Researcher: Which surface does this nanobody cover? The target is a bacterial ubiquitin-like domain-containing protein.

Target sequence: MENDNGKEKADKDDNKIELEFVTTGGDLTDTFPENQPLHALKRQVMQRLGLDPSQADQFTVLRDGVELDESKKLSELGLTAGTVLFIERREVVKV

Starting nanobody: DVQLQASGGGSVQAGGSLRLSCVASQNLDSFPLLGWYRQVPGSQRERVALIYRTRILYAGSVEGRFTISRDNAKNSIYLQMNNLKPEDSAVYYCRAKDSISYWGQGTQVTVSS

Here is the predicted structure of the unmutated complex.
Amino acid sequence: MENDNGKEKADKDDNKIELEFVTTGGDLTDTFPENQPLHALKRQVMQRLGLDPSQADQFTVLRDGVELDESKKLSELGLTAGTVLFIERREVVKV
Amino acid sequence: DVQLQASGGGSVQAGGSLRLSCVASQNLDSFPLLGWYRQVPGSQRERVALIYRTRILYAGSVEGRFTISRDNAKNSIYLQMNNLKPEDSAVYYCRAKDSISYWGQGTQVTVSS
């Protein structure tokens, strides 16, 4: 009986997900560990794209125009492989 | 599986205009992300313009000069490029993405000063 899953099984793939980030500093597609909070990944992506990660609180992460809960792990956000996420500066309207 | 066919590139003097077209083999509504990207030899491909669902985003270097649009009846994506500059010279690629990206073959834009 050939066990096609036994030797090529990528259990390590269960720990990572491919995502694409779109930002004003550029775009980044990579695989990321699922067991990390989104706020940590936001800072990492910002740094890799030349944005200042110390300003991370001024940026939000959006899926389909809806802000994600950054305190959640990636595995808890219902993301699928190839999901596009935006990192955008929060719009502030002050008088 | 979609096929994308880009056209409309060419040579133009600085200040000129070009309109790029990209025809898809199926309906564009299947793809949340549609875009134009460009690449010069030795550099990474960079985003020029995209439509993500109803949102349109431009690279800062082209904002105000380039306009992305779509025509669902023709399964087509367009890039109107006005006031072209030598630094806009590149191969331009159209893209359609659902979970997977599909790319056109590219069309060369050459802007001479």

Modeller: It covers several strands and their neighbouring loops. The target's Val22, Val84 and Phe86 form a hydrophobic patch, accompanied by acidic Glu20, Asp27, Asp64 and Glu88. The binder meets the patch with Leu33, Leu50, Tyr52 and Leu57, and the acids with four arginines. Numbering is sequential along each chain, with no antibody scheme. All structures and effects here are computed predictions, not measurements.

Researcher: Would mutating the binder's lysine 97 to glutamate and serine 99 to aspartate change binding?

Modeller: Yes, it is predicted to be much weaker. In the parent, the best design so far, Lys97 in CDR3 hydrogen-bonds to the target's Gly82 backbone and rests against its Val84, while Ser99 only grazes the surface. The mutant has no reliable pose, plausibly because an acidic target repels two added negative charges.

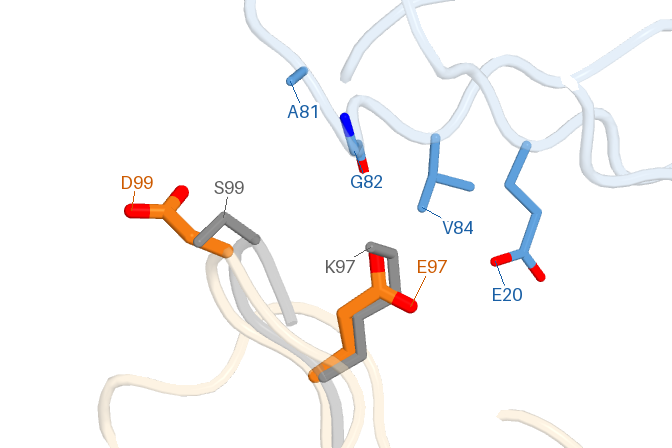
Lysine 97 to glutamate and serine 99 to aspartate, overlaid on the parent's pose, with old side chains gray, new ones orange and target Glu20, Gly82 and Val84 blue. Dashes in these pictures mark polar contacts in a single prediction; only those that persist from model to model count as bonds in the text.

Researcher: Is tyrosine 52 to lysine with aspartate 98 to serine a downgrade?

Modeller: Yes, a large predicted downgrade. Tyr52 in CDR2 hydrogen-bonds to target Asp64 and covers Val84 and Phe86, whereas binder Asp98 hardly participates. The mutant cannot be placed confidently; lysine is probably a poor substitute for a ring on that patch.

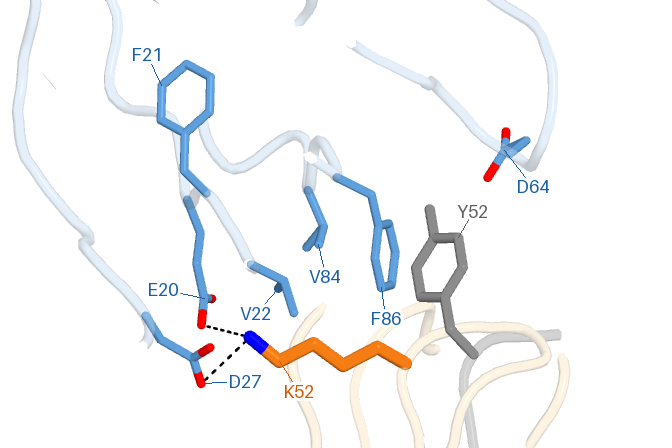
Tyrosine 52 to lysine, near target Asp64, Val84 and Phe86.

Researcher: Is binding gained or reduced with leucine 57 to tyrosine and arginine 95 to lysine?

Modeller: Sharply reduced, in the prediction. The parent's Leu57 lies against target Phe86, and its Arg95 forms a salt bridge with target Glu20. No dependable pose emerges. Tyrosine may be too bulky, or lysine may keep the charge without arginine's reach.

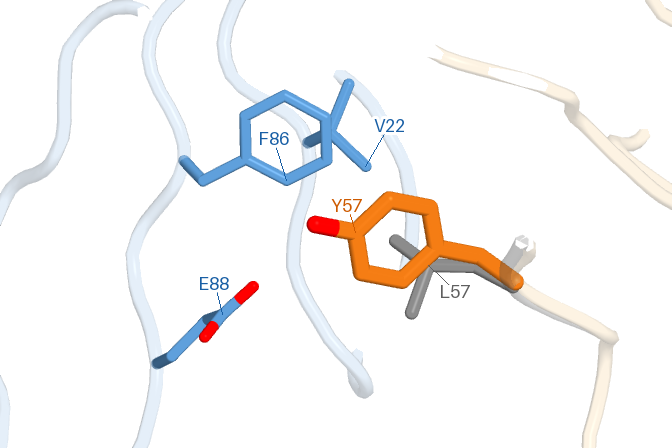
Leucine 57 to tyrosine, overlaid on the parent's pose beside target Val22, Phe86 and Glu88.

Researcher: I only have budget for improvements. Does proline 32 to methionine with aspartate 98 to asparagine qualify?

Modeller: It doesn't; predicted binding goes down. Pro32 in CDR1 has no stable contact, and methionine merely brushes target Asp64. Asn98 loses aspartate's faint touch on target Gly82. These small differences don't explain the decline.

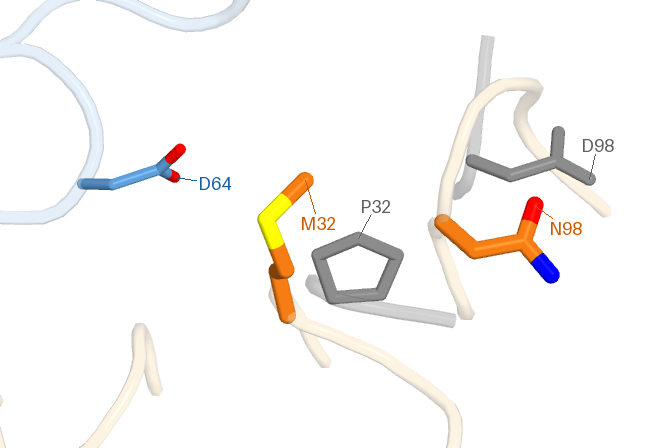
Proline 32 to methionine and aspartate 98 to asparagine, with target Asp64.

Researcher: Would arginine 53 to histidine and serine 99 to tyrosine make the nanobody bind any differently?

Modeller: Yes, more strongly as modelled, so this mutant becomes the parent. His53 stays against target Asp64, with a hydrogen bond replacing the salt bridge. Where Ser99 skimmed the target's Ala81 and Gly82, Tyr99 lies against its Thr80, Gly82 and Thr83. A flat ring may suit the backbone that glycine leaves exposed, though either mutation could contribute.

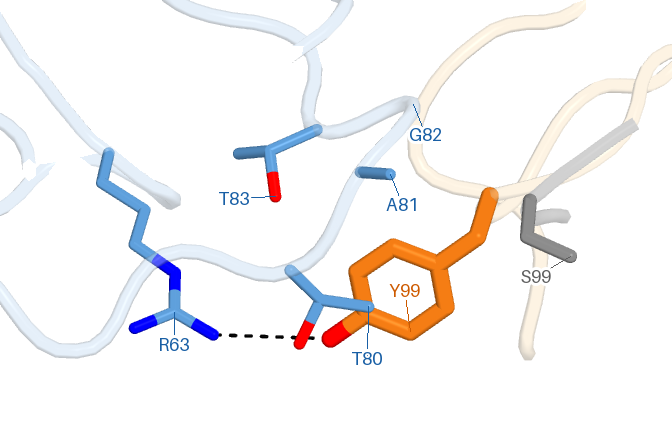
Serine 99 to tyrosine, beside target Arg63 and Thr80 through Thr83.

Researcher: Should proline 32 to leucine with leucine 57 to tyrosine count as a downgrade?

Modeller: Yes, a severe one in the prediction. The parent's Pro32 grazes target Asp64 and its Leu57 meets target Phe86; the mutant has no trustworthy pose. Tyrosine at 57 again accompanies a loss, suggesting crowding without isolating it.

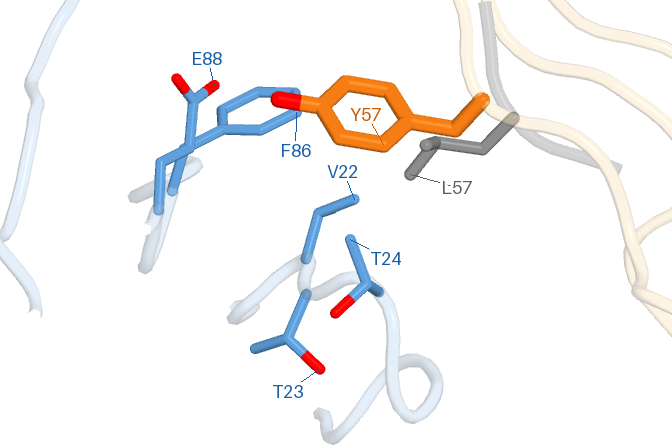
Leucine 57 to tyrosine, near target Val22, Thr24 and Phe86.

Researcher: Do aspartate 98 to asparagine and tyrosine 99 to serine raise or lower binding?

Modeller: They lower predicted binding greatly. Binder position 98 remains marginal, but Ser99 only brushes target Ala81 and Gly82, giving up the ring's broad contact with that loop. The missing ring seems the likelier cause.

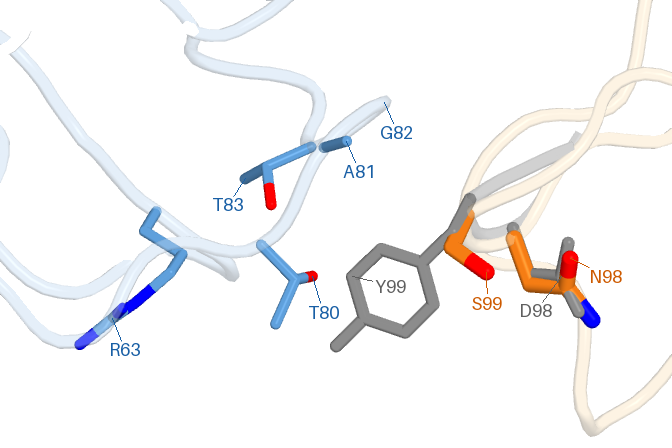
Tyrosine 99 to serine and aspartate 98 to asparagine, beside target Thr80 through Thr83.

Researcher: Does arginine 55 to asparagine with lysine 97 to proline earn a place in my budget?

Modeller: No, modelled binding falls. Asn55 loses arginine's contact with target Phe86 and salt bridge to Glu88. Pro97 cannot donate lysine's hydrogen bond to target Gly82, and meets Phe86 in a shifted pose. The binder's Pro32 and Tyr37 gain contacts, but its Leu33 and Leu50 leave the target's valines, apparently a poor exchange.

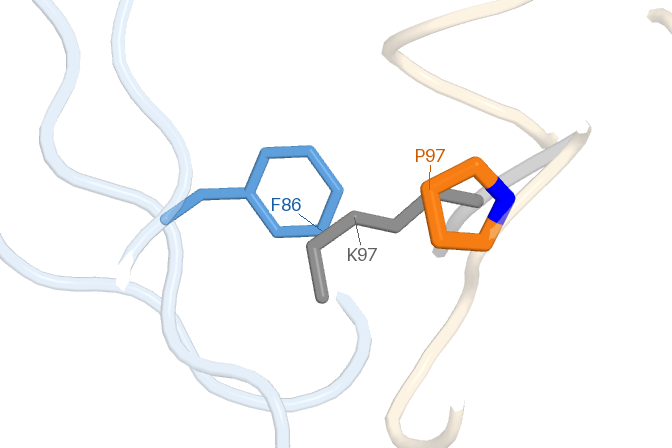
Lysine 97 to proline near target Phe86, with the parent overlaid on the new pose.

Researcher: Would tyrosine 52 to isoleucine and arginine 55 to tyrosine alter binding?

Modeller: Yes, it is expected to be far weaker. This parent's Tyr52 hydrogen-bonds to the target backbone at Asp64 and Val84, and its Arg55 pairs with target Glu88. The mutant's placement is uncertain, perhaps because it lacks both that hydroxyl and that charge.

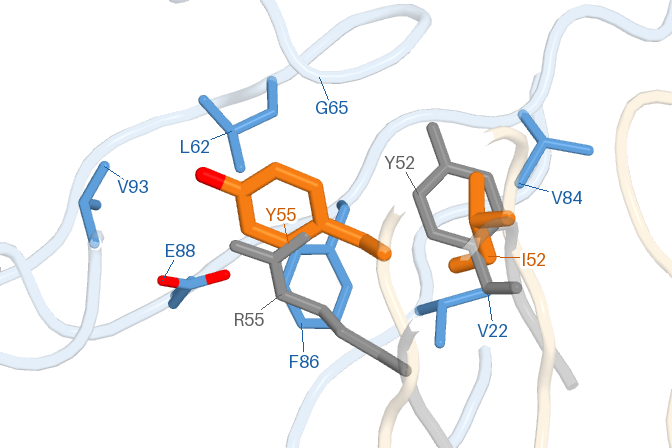
Tyrosine 52 to isoleucine and arginine 55 to tyrosine, near target Val84, Phe86 and Glu88.

Researcher: Is leucine 57 to isoleucine with arginine 95 to histidine a step down?

Modeller: Yes, a large computed step down. No reliable pose shows what becomes of the contacts with target Phe86 and Glu20. Histidine is short and mostly neutral, so I suspect the loss of Arg95's salt bridge, although isoleucine's different branching could matter.

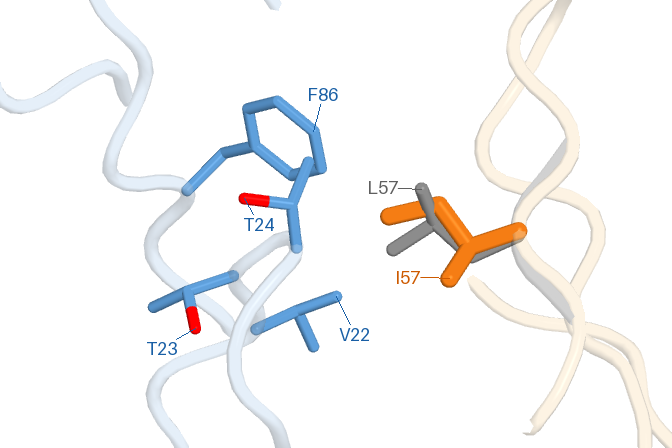
Leucine 57 to isoleucine, overlaid on the parent's pose near target Val22, Thr24 and Phe86.

Researcher: Is binding gained or reduced with leucine 50 to tyrosine and lysine 97 to asparagine?

Modeller: Greatly reduced, as predicted here. The parent's Leu50 sits against target Val22, and its Lys97 reaches target Glu20, Gly82 and Val84. The mutant finds no convincing pose. Tyrosine might overfill the first site, and asparagine fall short at the second.

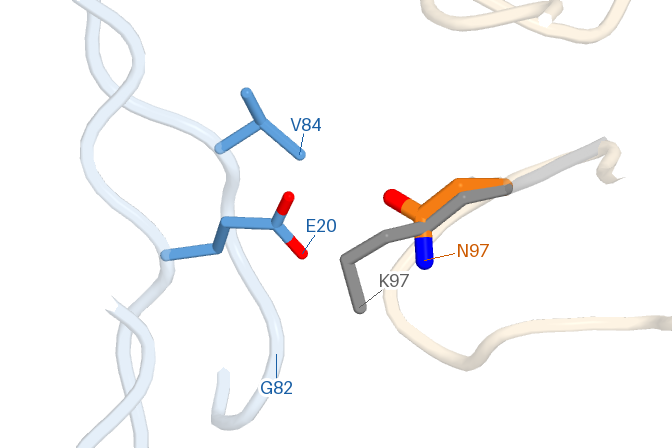
Lysine 97 to asparagine, overlaid on the parent's pose near target Glu20, Gly82 and Val84.

Researcher: Does proline 32 to leucine with tyrosine 99 to phenylalanine qualify as an improvement?

Modeller: It doesn't; predicted binding drops steeply. The parent's Pro32 contributes little contact and its Tyr99 covers the target's Gly82 loop, but the mutant cannot be positioned reliably. Phenylalanine keeps the ring, so the hydroxyl, proline's rigidity or both may matter.

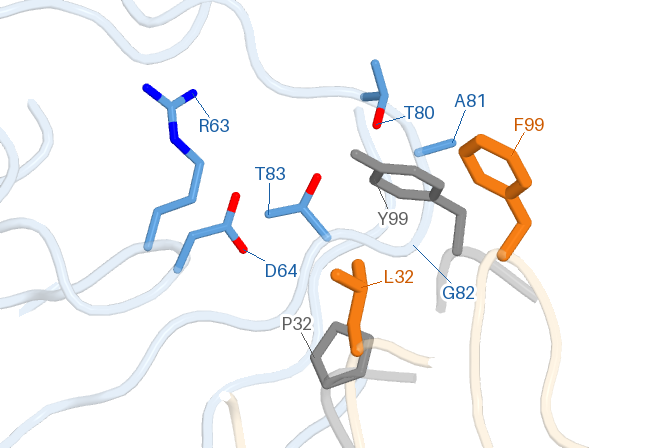
Tyrosine 99 to phenylalanine and proline 32 to leucine, with target Asp64 and Thr80 through Thr83.

Researcher: Would tyrosine 52 to arginine and tyrosine 99 to leucine make a difference?

Modeller: Yes, modelled binding is much weaker. The binder loses one ring from target Val84 and Phe86 and another from the Gly82 loop, and has no dependable pose. Added positive charge apparently cannot compensate, even on this acidic surface.

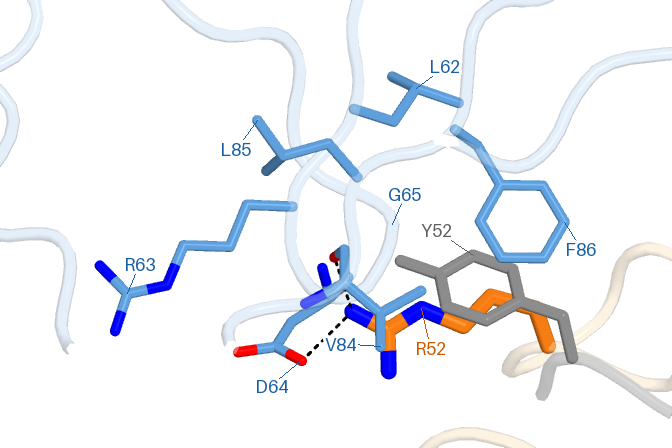
Tyrosine 52 to arginine, near target Asp64, Val84 and Phe86.

Researcher: Should I consider proline 32 to asparagine with tyrosine 99 to serine a downgrade?

Modeller: Yes, a major predicted downgrade. Neither new residue keeps a steady contact, so the packing on the target's Gly82 loop disappears. Binder Tyr52 also trades its hydrogen bond to target Val84 for another to Asp64, suggesting that the disturbance spreads.

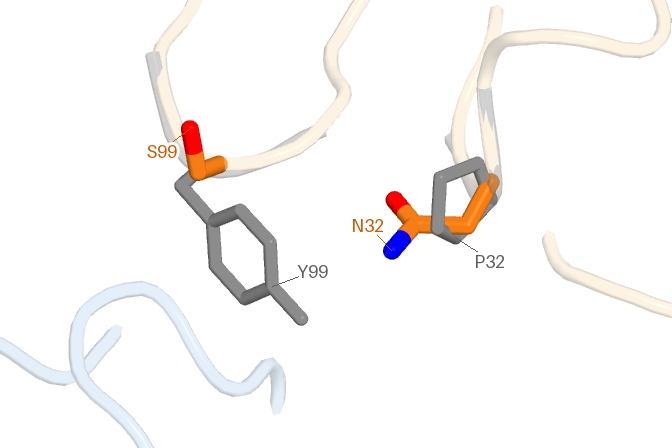
Tyrosine 99 to serine and proline 32 to asparagine, with the parent overlaid on the new pose and no target residue close enough to draw.

Researcher: Does binding rise or fall with leucine 33 to tyrosine and tyrosine 52 to alanine?

Modeller: It falls a long way in the prediction. Tyr33 keeps leucine's contact with target Val84 and adds a hydrogen bond to Asp64. Ala52 still touches target Phe86 but loses both backbone hydrogen bonds. A tyrosine nearby seemingly cannot replace the one at 52.

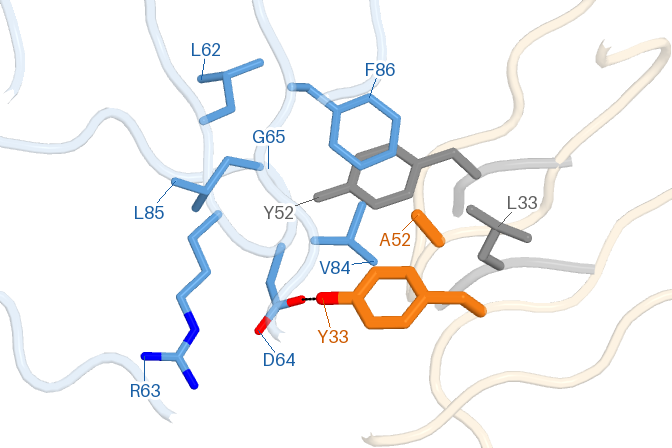
Tyrosine 52 to alanine and leucine 33 to tyrosine, near target Asp64, Val84 and Phe86.

Researcher: Is leucine 57 to valine with aspartate 98 to leucine worth my budget?

Modeller: It is; predicted binding goes up, and both mutations join the parent. Val57 keeps the contact with target Phe86 and adds Thr24. Leu98, like aspartate, only skims target Gly82 and Val84. Binder Arg47 gains a hydrogen bond to the target's Thr24 backbone, and binder Lys97 a salt bridge to target Glu20. Removing the adjacent negative charge may free that lysine, but the two mutations' effects cannot be separated.

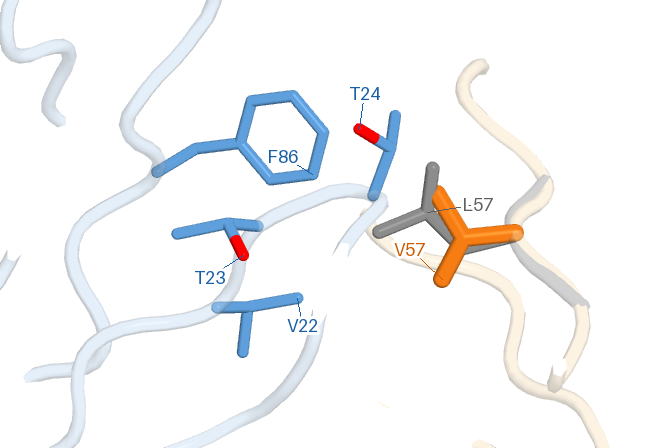
Leucine 57 to valine near target Thr24 and Phe86, with the earlier binder overlaid on the new pose.

Researcher: Would histidine 53 to arginine and tyrosine 99 to serine change how this parent binds?

Modeller: Yes, it is predicted to bind far more weakly. Arg53 regains its salt bridge to target Asp64, but Ser99 has no lasting contact, and backbone hydrogen bonds to target Thr24 and Val84 vanish. The histidine and tyrosine pair thus appears valuable in this background too.

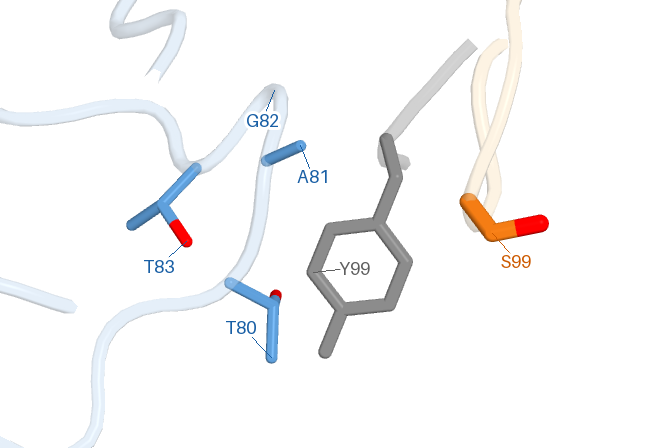
Tyrosine 99 to serine, beside target Thr80 through Thr83.

Researcher: Is lysine 97 to leucine with tyrosine 99 to serine a downgrade?

Modeller: Yes, a large one as modelled, with no credible pose. Leucine cannot reproduce lysine's salt bridge to target Glu20 or hydrogen bond to Gly82, and serine lacks the ring, so CDR3 probably loses much of its hold.

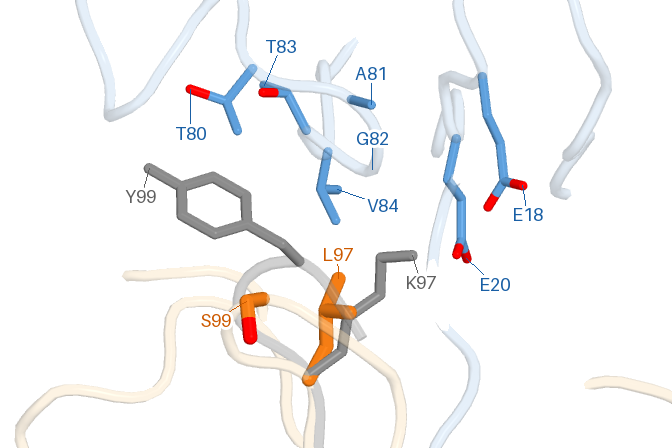
Lysine 97 to leucine and tyrosine 99 to serine, overlaid on the parent's pose near target Glu20, Gly82 and Val84.

Researcher: Is binding gained or reduced with valine 57 to alanine and tyrosine 99 to phenylalanine?

Modeller: Predicted binding is much reduced. The pose shifts, Ala57 only grazes target Val22 and Phe86, and Phe99 loses steady contact with the loop that tyrosine covered. Alanine may be too small, and the missing hydroxyl is again a suspect.

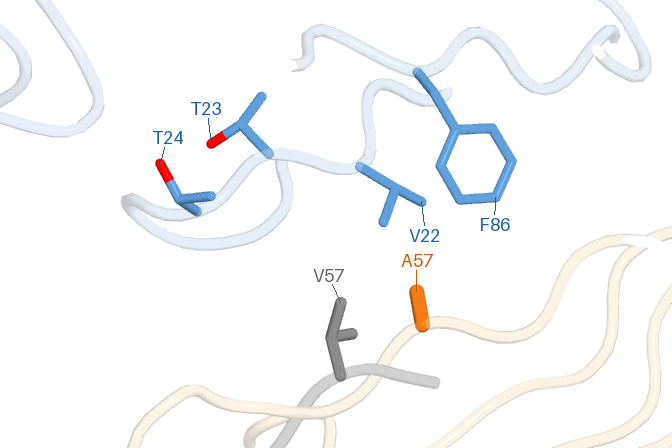
Valine 57 to alanine, near target Val22, Thr24 and Phe86.

Researcher: Which design comes out best?

Modeller: The one combining arginine 53 to histidine, leucine 57 to valine, aspartate 98 to leucine and serine 99 to tyrosine. It is predicted to be far better than the start, with moderate confidence in its interface.

Its sequence: DVQLQASGGGSVQAGGSLRLSCVASQNLDSFPLLGWYRQVPGSQRERVALIYHTRIVYAGSVEGRFTISRDNAKNSIYLQMNNLKPEDSAVYYCRAKLYISYWGQGTQVTVSS

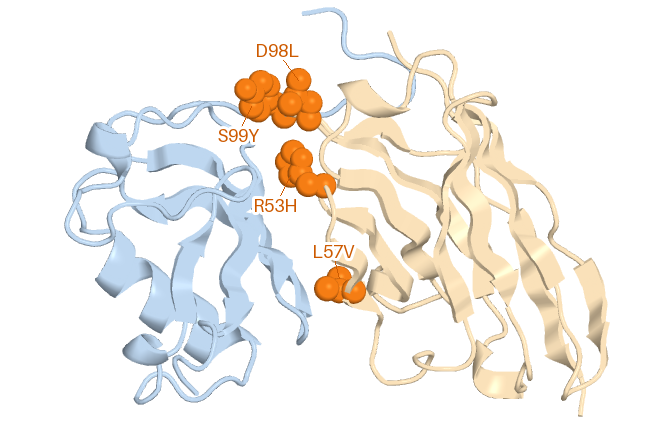
The final complex, with the target pale blue, the binder pale orange and side chains that differ from the start as orange spheres.

Researcher: What does this target want from a binder?

Modeller: The predictions favor compact hydrophobic side chains at binder positions 33, 50 and 57, covering target Val84, Val22 and Phe86. They favor tyrosine at 52, for packing and backbone hydrogen bonds, and at 99, against the target's Gly82 loop. Each surrounding acid has a partner: binder Arg47 meets target Asp27, Arg55 meets Glu88, Arg95 and Lys97 meet Glu20, and His53 meets Asp64. Leucine suits binder position 98, at least alongside Val57.

They disfavor adding acids to CDR3, replacing either tyrosine or Pro32, changing the basic residues at 55, 95 and 97, and putting tyrosine or alanine at 57. Because every mutation comes paired, each individual preference is an inference, but together they favor a closely fitting hydrophobic centre, two anchoring tyrosines and a mostly positive rim.